# Reshaping a minibinder against a sponge glutaredoxin

A tyrosine lying just after a proline, the pair flanked by cysteines, marks this site on a glutaredoxin domain-containing protein from sponges (Porifera). The binder was a helical miniprotein of 92 residues. Every structure and binding effect described here comes from prediction rather than measurement.

Target: MAAKELVDKILKENKVAVFSKSYCPYCKMAKASLNETGVKYYLMEMEDRPDCDAIQNYLAQLTGGRTVPRVFIGGVCIGGGSETQEMQRSGELVAKLKEVGAL

Starting binder: NLLVNEEALRRFARRFLRAMASDDSREFFRMVEEFVKFVVDQAEKKGLSIEEIAREFAKFAKKIDPKLKKDRLEEYVPFFVNQAEKEKAKRQ

Predicted starting complex, target first:
Amino acid sequence: MAAKELVDKILKENKVAVFSKSYCPYCKMAKASLNETGVKYYLMEMEDRPDCDAIQNYLAQLTGGRTVPRVFIGGVCIGGGSETQEMQRSGELVAKLKEVGAL
Amino acid sequence: NLLVNEEALRRFARRFLRAMASDDSREFFRMVEEFVKFVVDQAEKKGLSIEEIAREFAKFAKKIDPKLKKDRLEEYVPFFVNQAEKEKAKRQ
């Protein structure tokens, strides 16, 4: 399955999705922030995938950034680890998750 | 060597390596918070830069796990510097 089709399917099927590399500190930050809400989310740890570069290239096209993490709520990228943490600390993360029905 | 409390730095390096090997983001976040406070305190007390302390941490992590890839470790130094600068700003 091509990277575009795979990512689009994931975003269509999951209210919350995180594209991540397990060793990345900002990815761990995003996951910790989401875990504090209790939300369930789709997680792709992609560092060992043969299609990792293709997925990151498509994510860059969608979001304007190739870096991980890419965090999506309701099919819309909210940014990376710092943005997710700021939203959690402000209460905006929980509010957004409720808005899309993920909580 | 440069730091008063090398045992604390070694403990942080072991926690870091464990967090890298596991999917325990809560422990990673806790470790980062405690480590950056330690870094800011050491920088102020000893007149060292935040970056110098973060690089010493990286040396200990590499010594503990010599197979740790340099590219992955090099991403963490700027991350810790960034988090420590945020902590320093909070104290003002």

At the outset, binder S25 and F28 in helix 2 lay against target P25, K28 and A32. From helix 4, binder R72 and Y76 met target Y23, while F79 covered target P25, Y26 and M29. Each candidate carried swaps made in the best design so far and was compared with it.

## 1. F28K and F79M

With F28K and F79M, the binder was far less likely to bind, by the model. No reliable bound arrangement emerged. Both phenylalanines had covered target P25, so losing the rings together may have removed a hydrophobic anchor, though neither swap could be blamed individually.

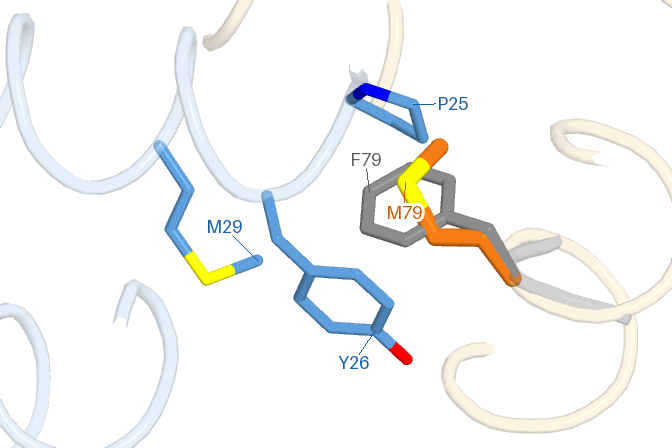
F79M, with the candidate overlaid on the earlier pose, near target P25, Y26 and M29 (old side chain gray, new orange, target blue). Throughout, dashed lines are the polar contacts of just the one model drawn; the text counts only contacts that most of the models share.

## 2. N82D

N82D made a far better predicted binder and was carried forward. In helix 4, the asparagine had only grazed target Y26, whereas aspartate hydrogen-bonded to it, plausibly because a carboxylate is a strong acceptor for a tyrosine hydroxyl. Binder M20 also settled against target P25 and K28, and binder F28 reached target M29. Binder Y76 lost its hydrogen bond to the backbone of target Y23.

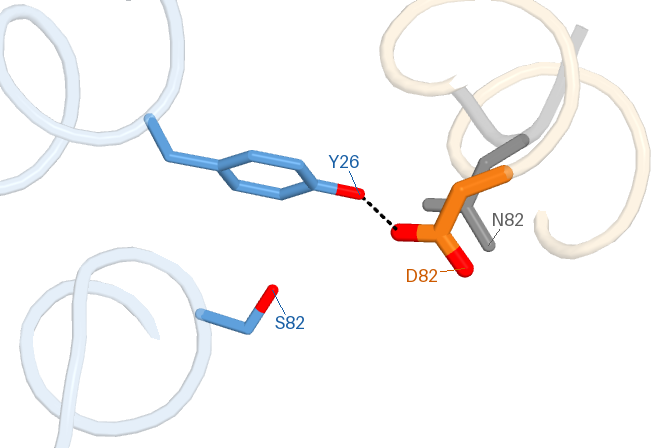
N82D beside target Y26 and S82.

## 3. Q83S

Predicted binding was far weaker with Q83S. The helix 4 glutamine had brushed target Y26, M29 and S82, and the shorter serine made no lasting contact. Binder Y76 regained its hydrogen bond, but binder M20 left target Y23, P25 and K28. This suggested a wider shift in how the binder sat.

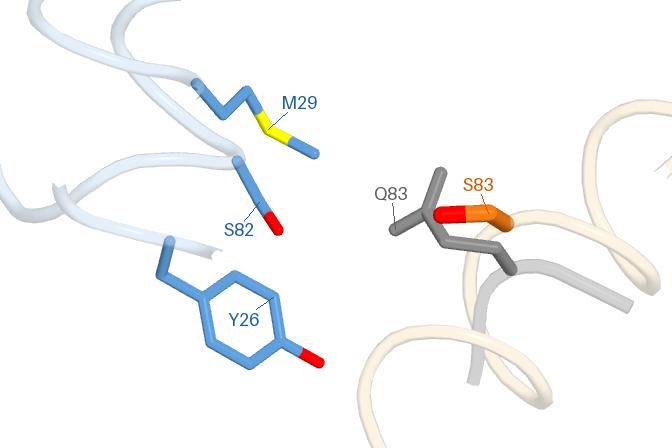
Q83S with target Y26, M29 and S82.

## 4. Q83M

The Q83M candidate scored below the best design so far. Methionine rested against target M29, and binder F29 picked up target K28 and M29, yet binder M20 again lost its contacts. Since methionine cost less than serine, length may have helped here, with a polar tip also desirable.

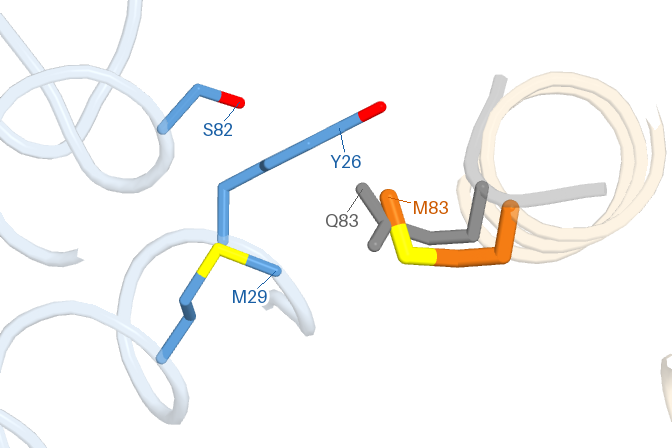
Q83M facing target Y26, M29 and S82.

## 5. R72H and E75S

Together, R72H and E75S strengthened predicted binding, and both were kept. These helix 4 positions lay against target Y23 before and after, so the contacts did not explain the gain. Smaller, largely uncharged side chains may have fitted around the ring more comfortably.

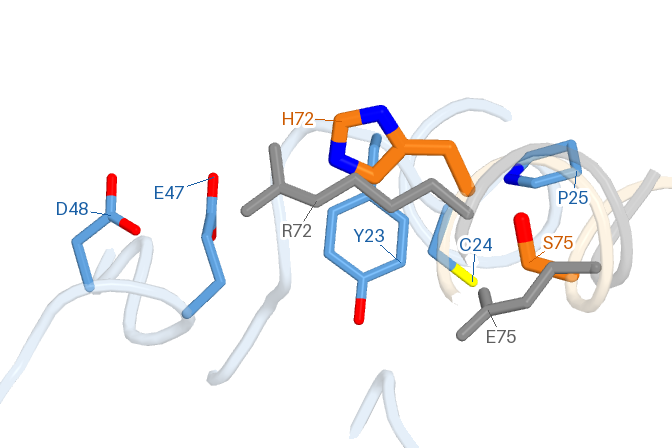
R72H and E75S near target Y23, C24, P25, E47 and D48.

## 6. D71E and P78I

The candidate with D71E and P78I was more likely to bind, by the model, and became the best design so far. Binder D71 had hardly reached target Y23; glutamate, a carbon longer, lay against it and formed a hydrogen bond. Binder P78 had skimmed target Y26, while isoleucine made no persistent contact. Removing proline may have steadied helix 4, so either swap could have contributed.

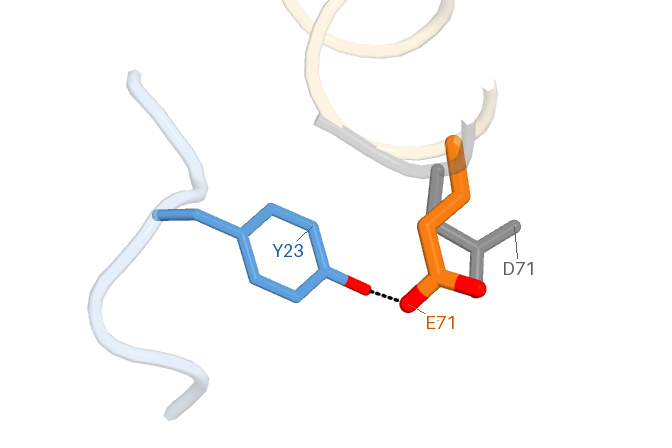
D71E next to target Y23.

## 7. S25N and F28W

S25N with F28W left predicted binding about the same, and neither was retained. In helix 2, asparagine kept the serine's contact with target A32 and added E36. Tryptophan stayed on target K28 but traded M29 for P25. A larger ring appeared tolerable, although the swaps might have offset each other.

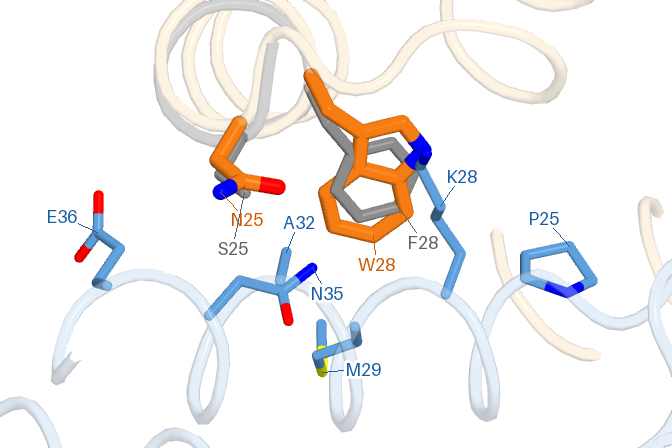
S25N and F28W among target P25, K28, M29, A32, N35 and E36.

## 8. S75L and D82N

Combining S75L and D82N gave a poorer predicted binder. Leucine extended the serine's contact from target Y23 to C24. Asparagine gave up the aspartate's hydrogen bond and packing with target Y26, leaving only glancing contact. That loss agreed with candidate 2, though leucine may have shared the cost.

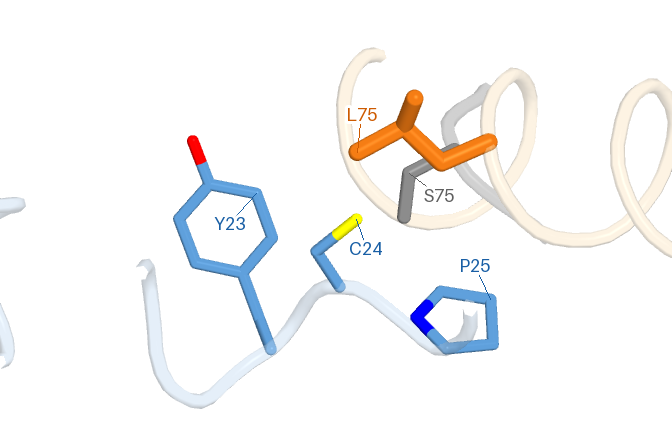
S75L beside target Y23, C24 and P25.

## 9. F16L and F28L

With F16L and F28L, the candidate scored far below the best design so far. Position 16, in helix 1, lost target P25, while position 28 kept target K28 but lost M29. Nearby, binder S25 came off target A32, and binder F29 exchanged target S33 and E36 for M29. Leucine is hydrophobic too, so the size and flat shape of one or both rings probably mattered.

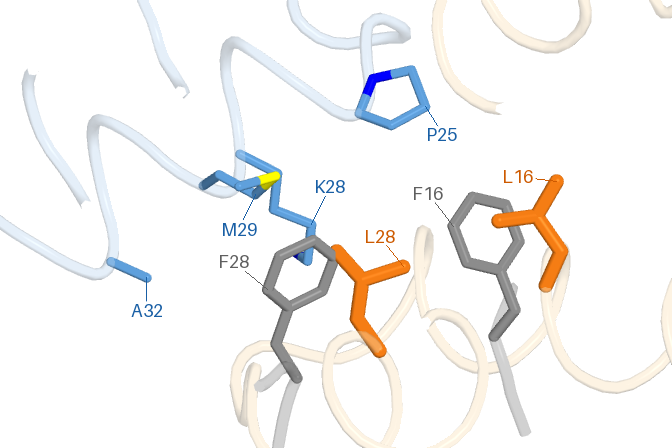
F16L and F28L with target P25, K28, M29 and A32.

## 10. S75P

S75P made binding far less likely, by the model. The serine had touched target Y23, whereas proline met target P25. Binder Y76 bonded to the backbone of target Y23 again, but binder F16 and M20 both left target P25. Proline lacks a backbone NH and may have distorted helix 4.

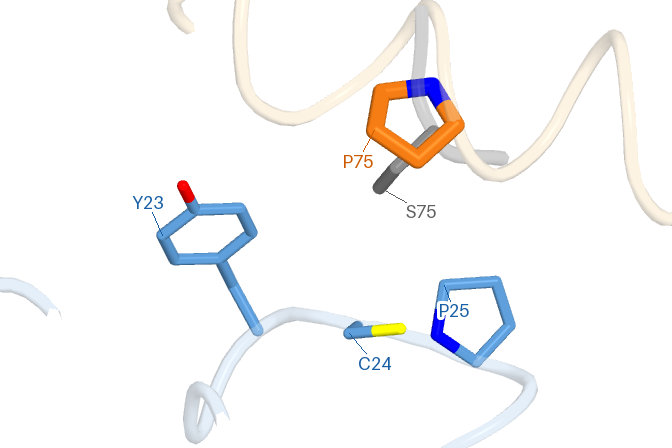
S75P near target Y23, C24 and P25.

## 11. F79M

On its own, F79M produced a far poorer predicted binder. Methionine retained target P25 and Y26 but missed M29, and binder F16 and M20 slipped off target P25. A flexible chain apparently could not fill this hollow as the rigid ring had. The swap could also have accounted for much of the loss in candidate 1.

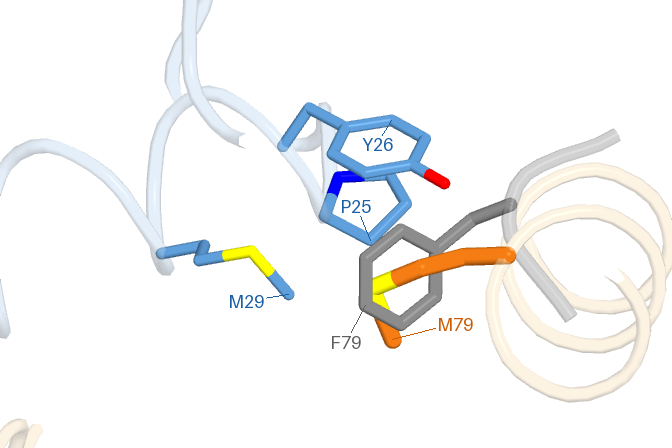
F79M against target P25, Y26 and M29.

## 12. E71G and F79W

Predicted binding weakened with E71G and F79W. Glycine surrendered the glutamate's hydrogen bond and packing with target Y23, and it also tends to loosen helices. Tryptophan still covered target P25, Y26 and M29. The visible loss was at binder position 71, but a cost from the bulkier ring could not be excluded.

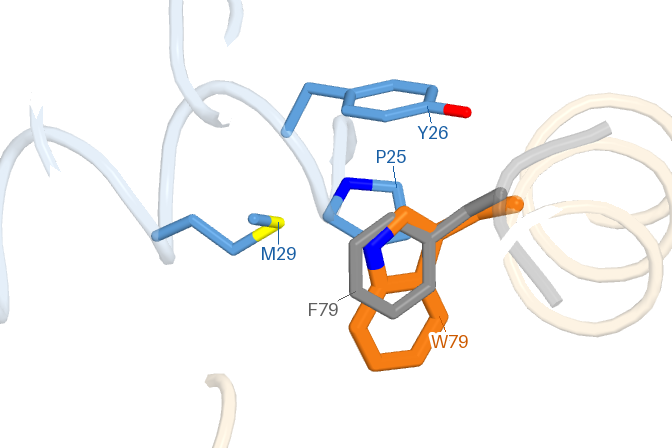
F79W over target P25, Y26 and M29.

## 13. S22A and Q83E

The S22A and Q83E candidate scored level with the best design so far and was set aside. Binder position 22, in a loop, held target K28 through a backbone hydrogen bond, which alanine preserved. Binder Q83 by then hydrogen-bonded to target Y26; glutamate did likewise and added packing. Unlike serine or methionine, it offered both length and a polar tip.

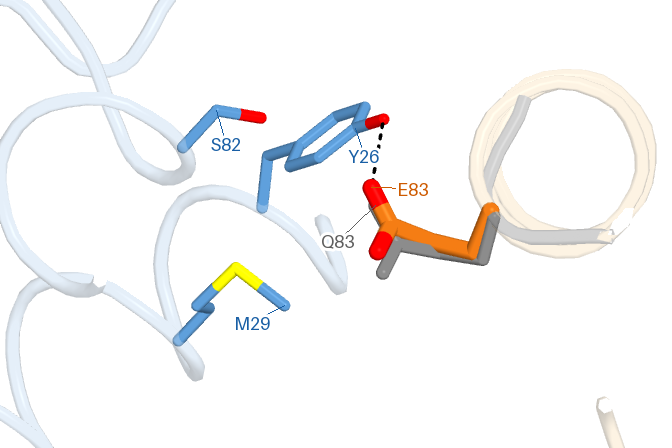
Q83E with target Y26, M29 and S82.

## 14. F29H and S75Y

F29H plus S75Y resulted in far weaker predicted binding. In helix 2, the phenylalanine had spread across target A32, S33, E36 and Q85. Histidine kept A32 and hydrogen-bonded to E36 but lost the rest. Tyrosine at binder position 75 touched target Y23 and C24, as leucine had. Reduced coverage, crowding or both may have been responsible.

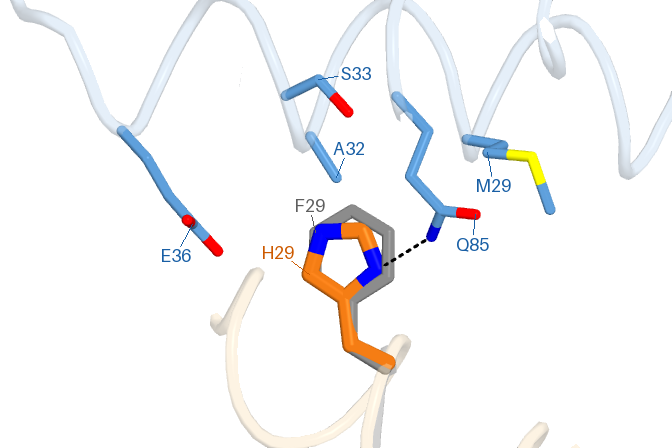
F29H amid target M29, A32, S33, E36 and Q85.

## 15. S25D and K86H

With S25D and K86H, the binder was about as likely to bind, by the model, and the swaps were not kept. Aspartate stayed on target A32 and added a hydrogen bond to target N35. In helix 4, histidine lost the lysine's bond to target S82, while binder F29 left target S33 and E36. Gains and losses may have cancelled.

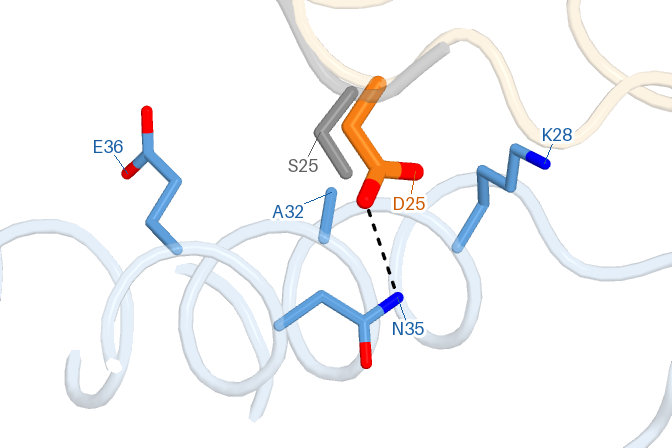
S25D near target K28, A32, N35 and E36.

## 16. A19E and F79Y

The candidate carrying A19E and F79Y was a far poorer predicted binder. In helix 1, the alanine's backbone hydrogen bond to target K28 disappeared with glutamate, and neighbouring F16 and M20 left target P25. Tyrosine kept the phenylalanine's partners, target P25, Y26 and M29. Glutamate may have displaced helix 1, or the added hydroxyl may have been awkward to bury.

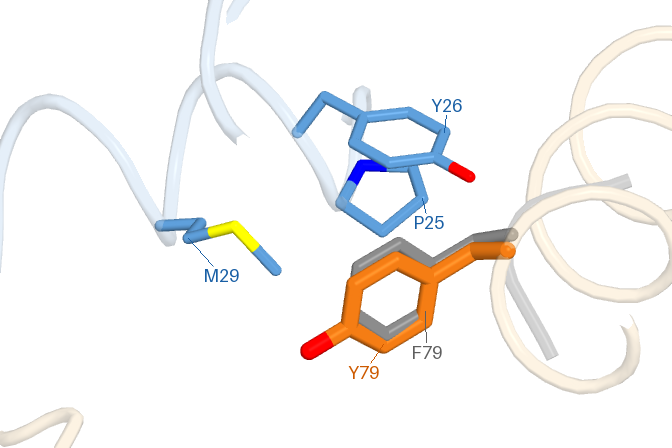
F79Y beside target P25, Y26 and M29.

## The resulting design

The best design overall was candidate 6, carrying D71E, R72H, E75S, P78I and N82D, all in helix 4. It was a far better predicted binder than the start, with a confidently modelled interface.

Final binder: NLLVNEEALRRFARRFLRAMASDDSREFFRMVEEFVKFVVDQAEKKGLSIEEIAREFAKFAKKIDPKLKKEHLESYVIFFVDQAEKEKAKRQ

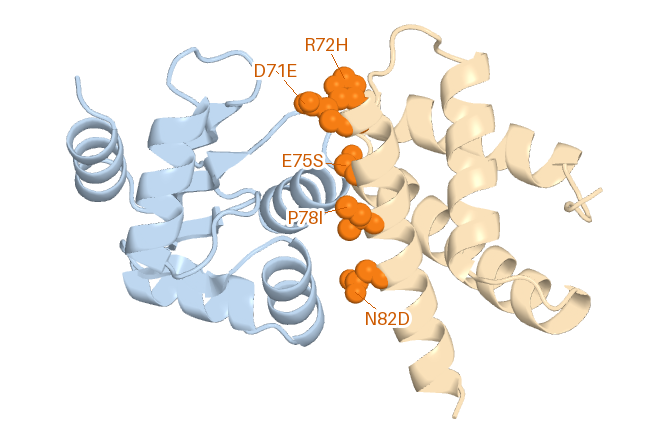
The whole final complex, with the target pale blue, the binder pale orange and side chains changed from the start as orange spheres.

## What this target wants

The predictions favored a hydrophobic centre over target P25, Y26, K28 and M29, supplied by binder F16, M20, F28, Y76 and F79, with F29 extending toward target A32. Phenylalanine was preferred to methionine at binder position 79, and no candidate with tyrosine or tryptophan there matched it. Paired swaps suggested keeping large aromatic rings at 16, 28 and 29.

Around that centre, the predictions favored polar partners for the target's tyrosines. For Y26, these were aspartate at binder position 82 and glutamine or probably glutamate at 83. For Y23, they were glutamate at 71, histidine at 72 and serine at 75, each gained as part of a pair. The backbone at binder A19 and S22 held target K28.

The predictions disfavored proline at binder position 75, serine or methionine at 83 and, less certainly, bulk at 75 or glutamate at 19. New contacts did not ensure progress: candidates that restored the hydrogen bond from binder Y76 while pulling M20 off the target all had weaker predicted binding.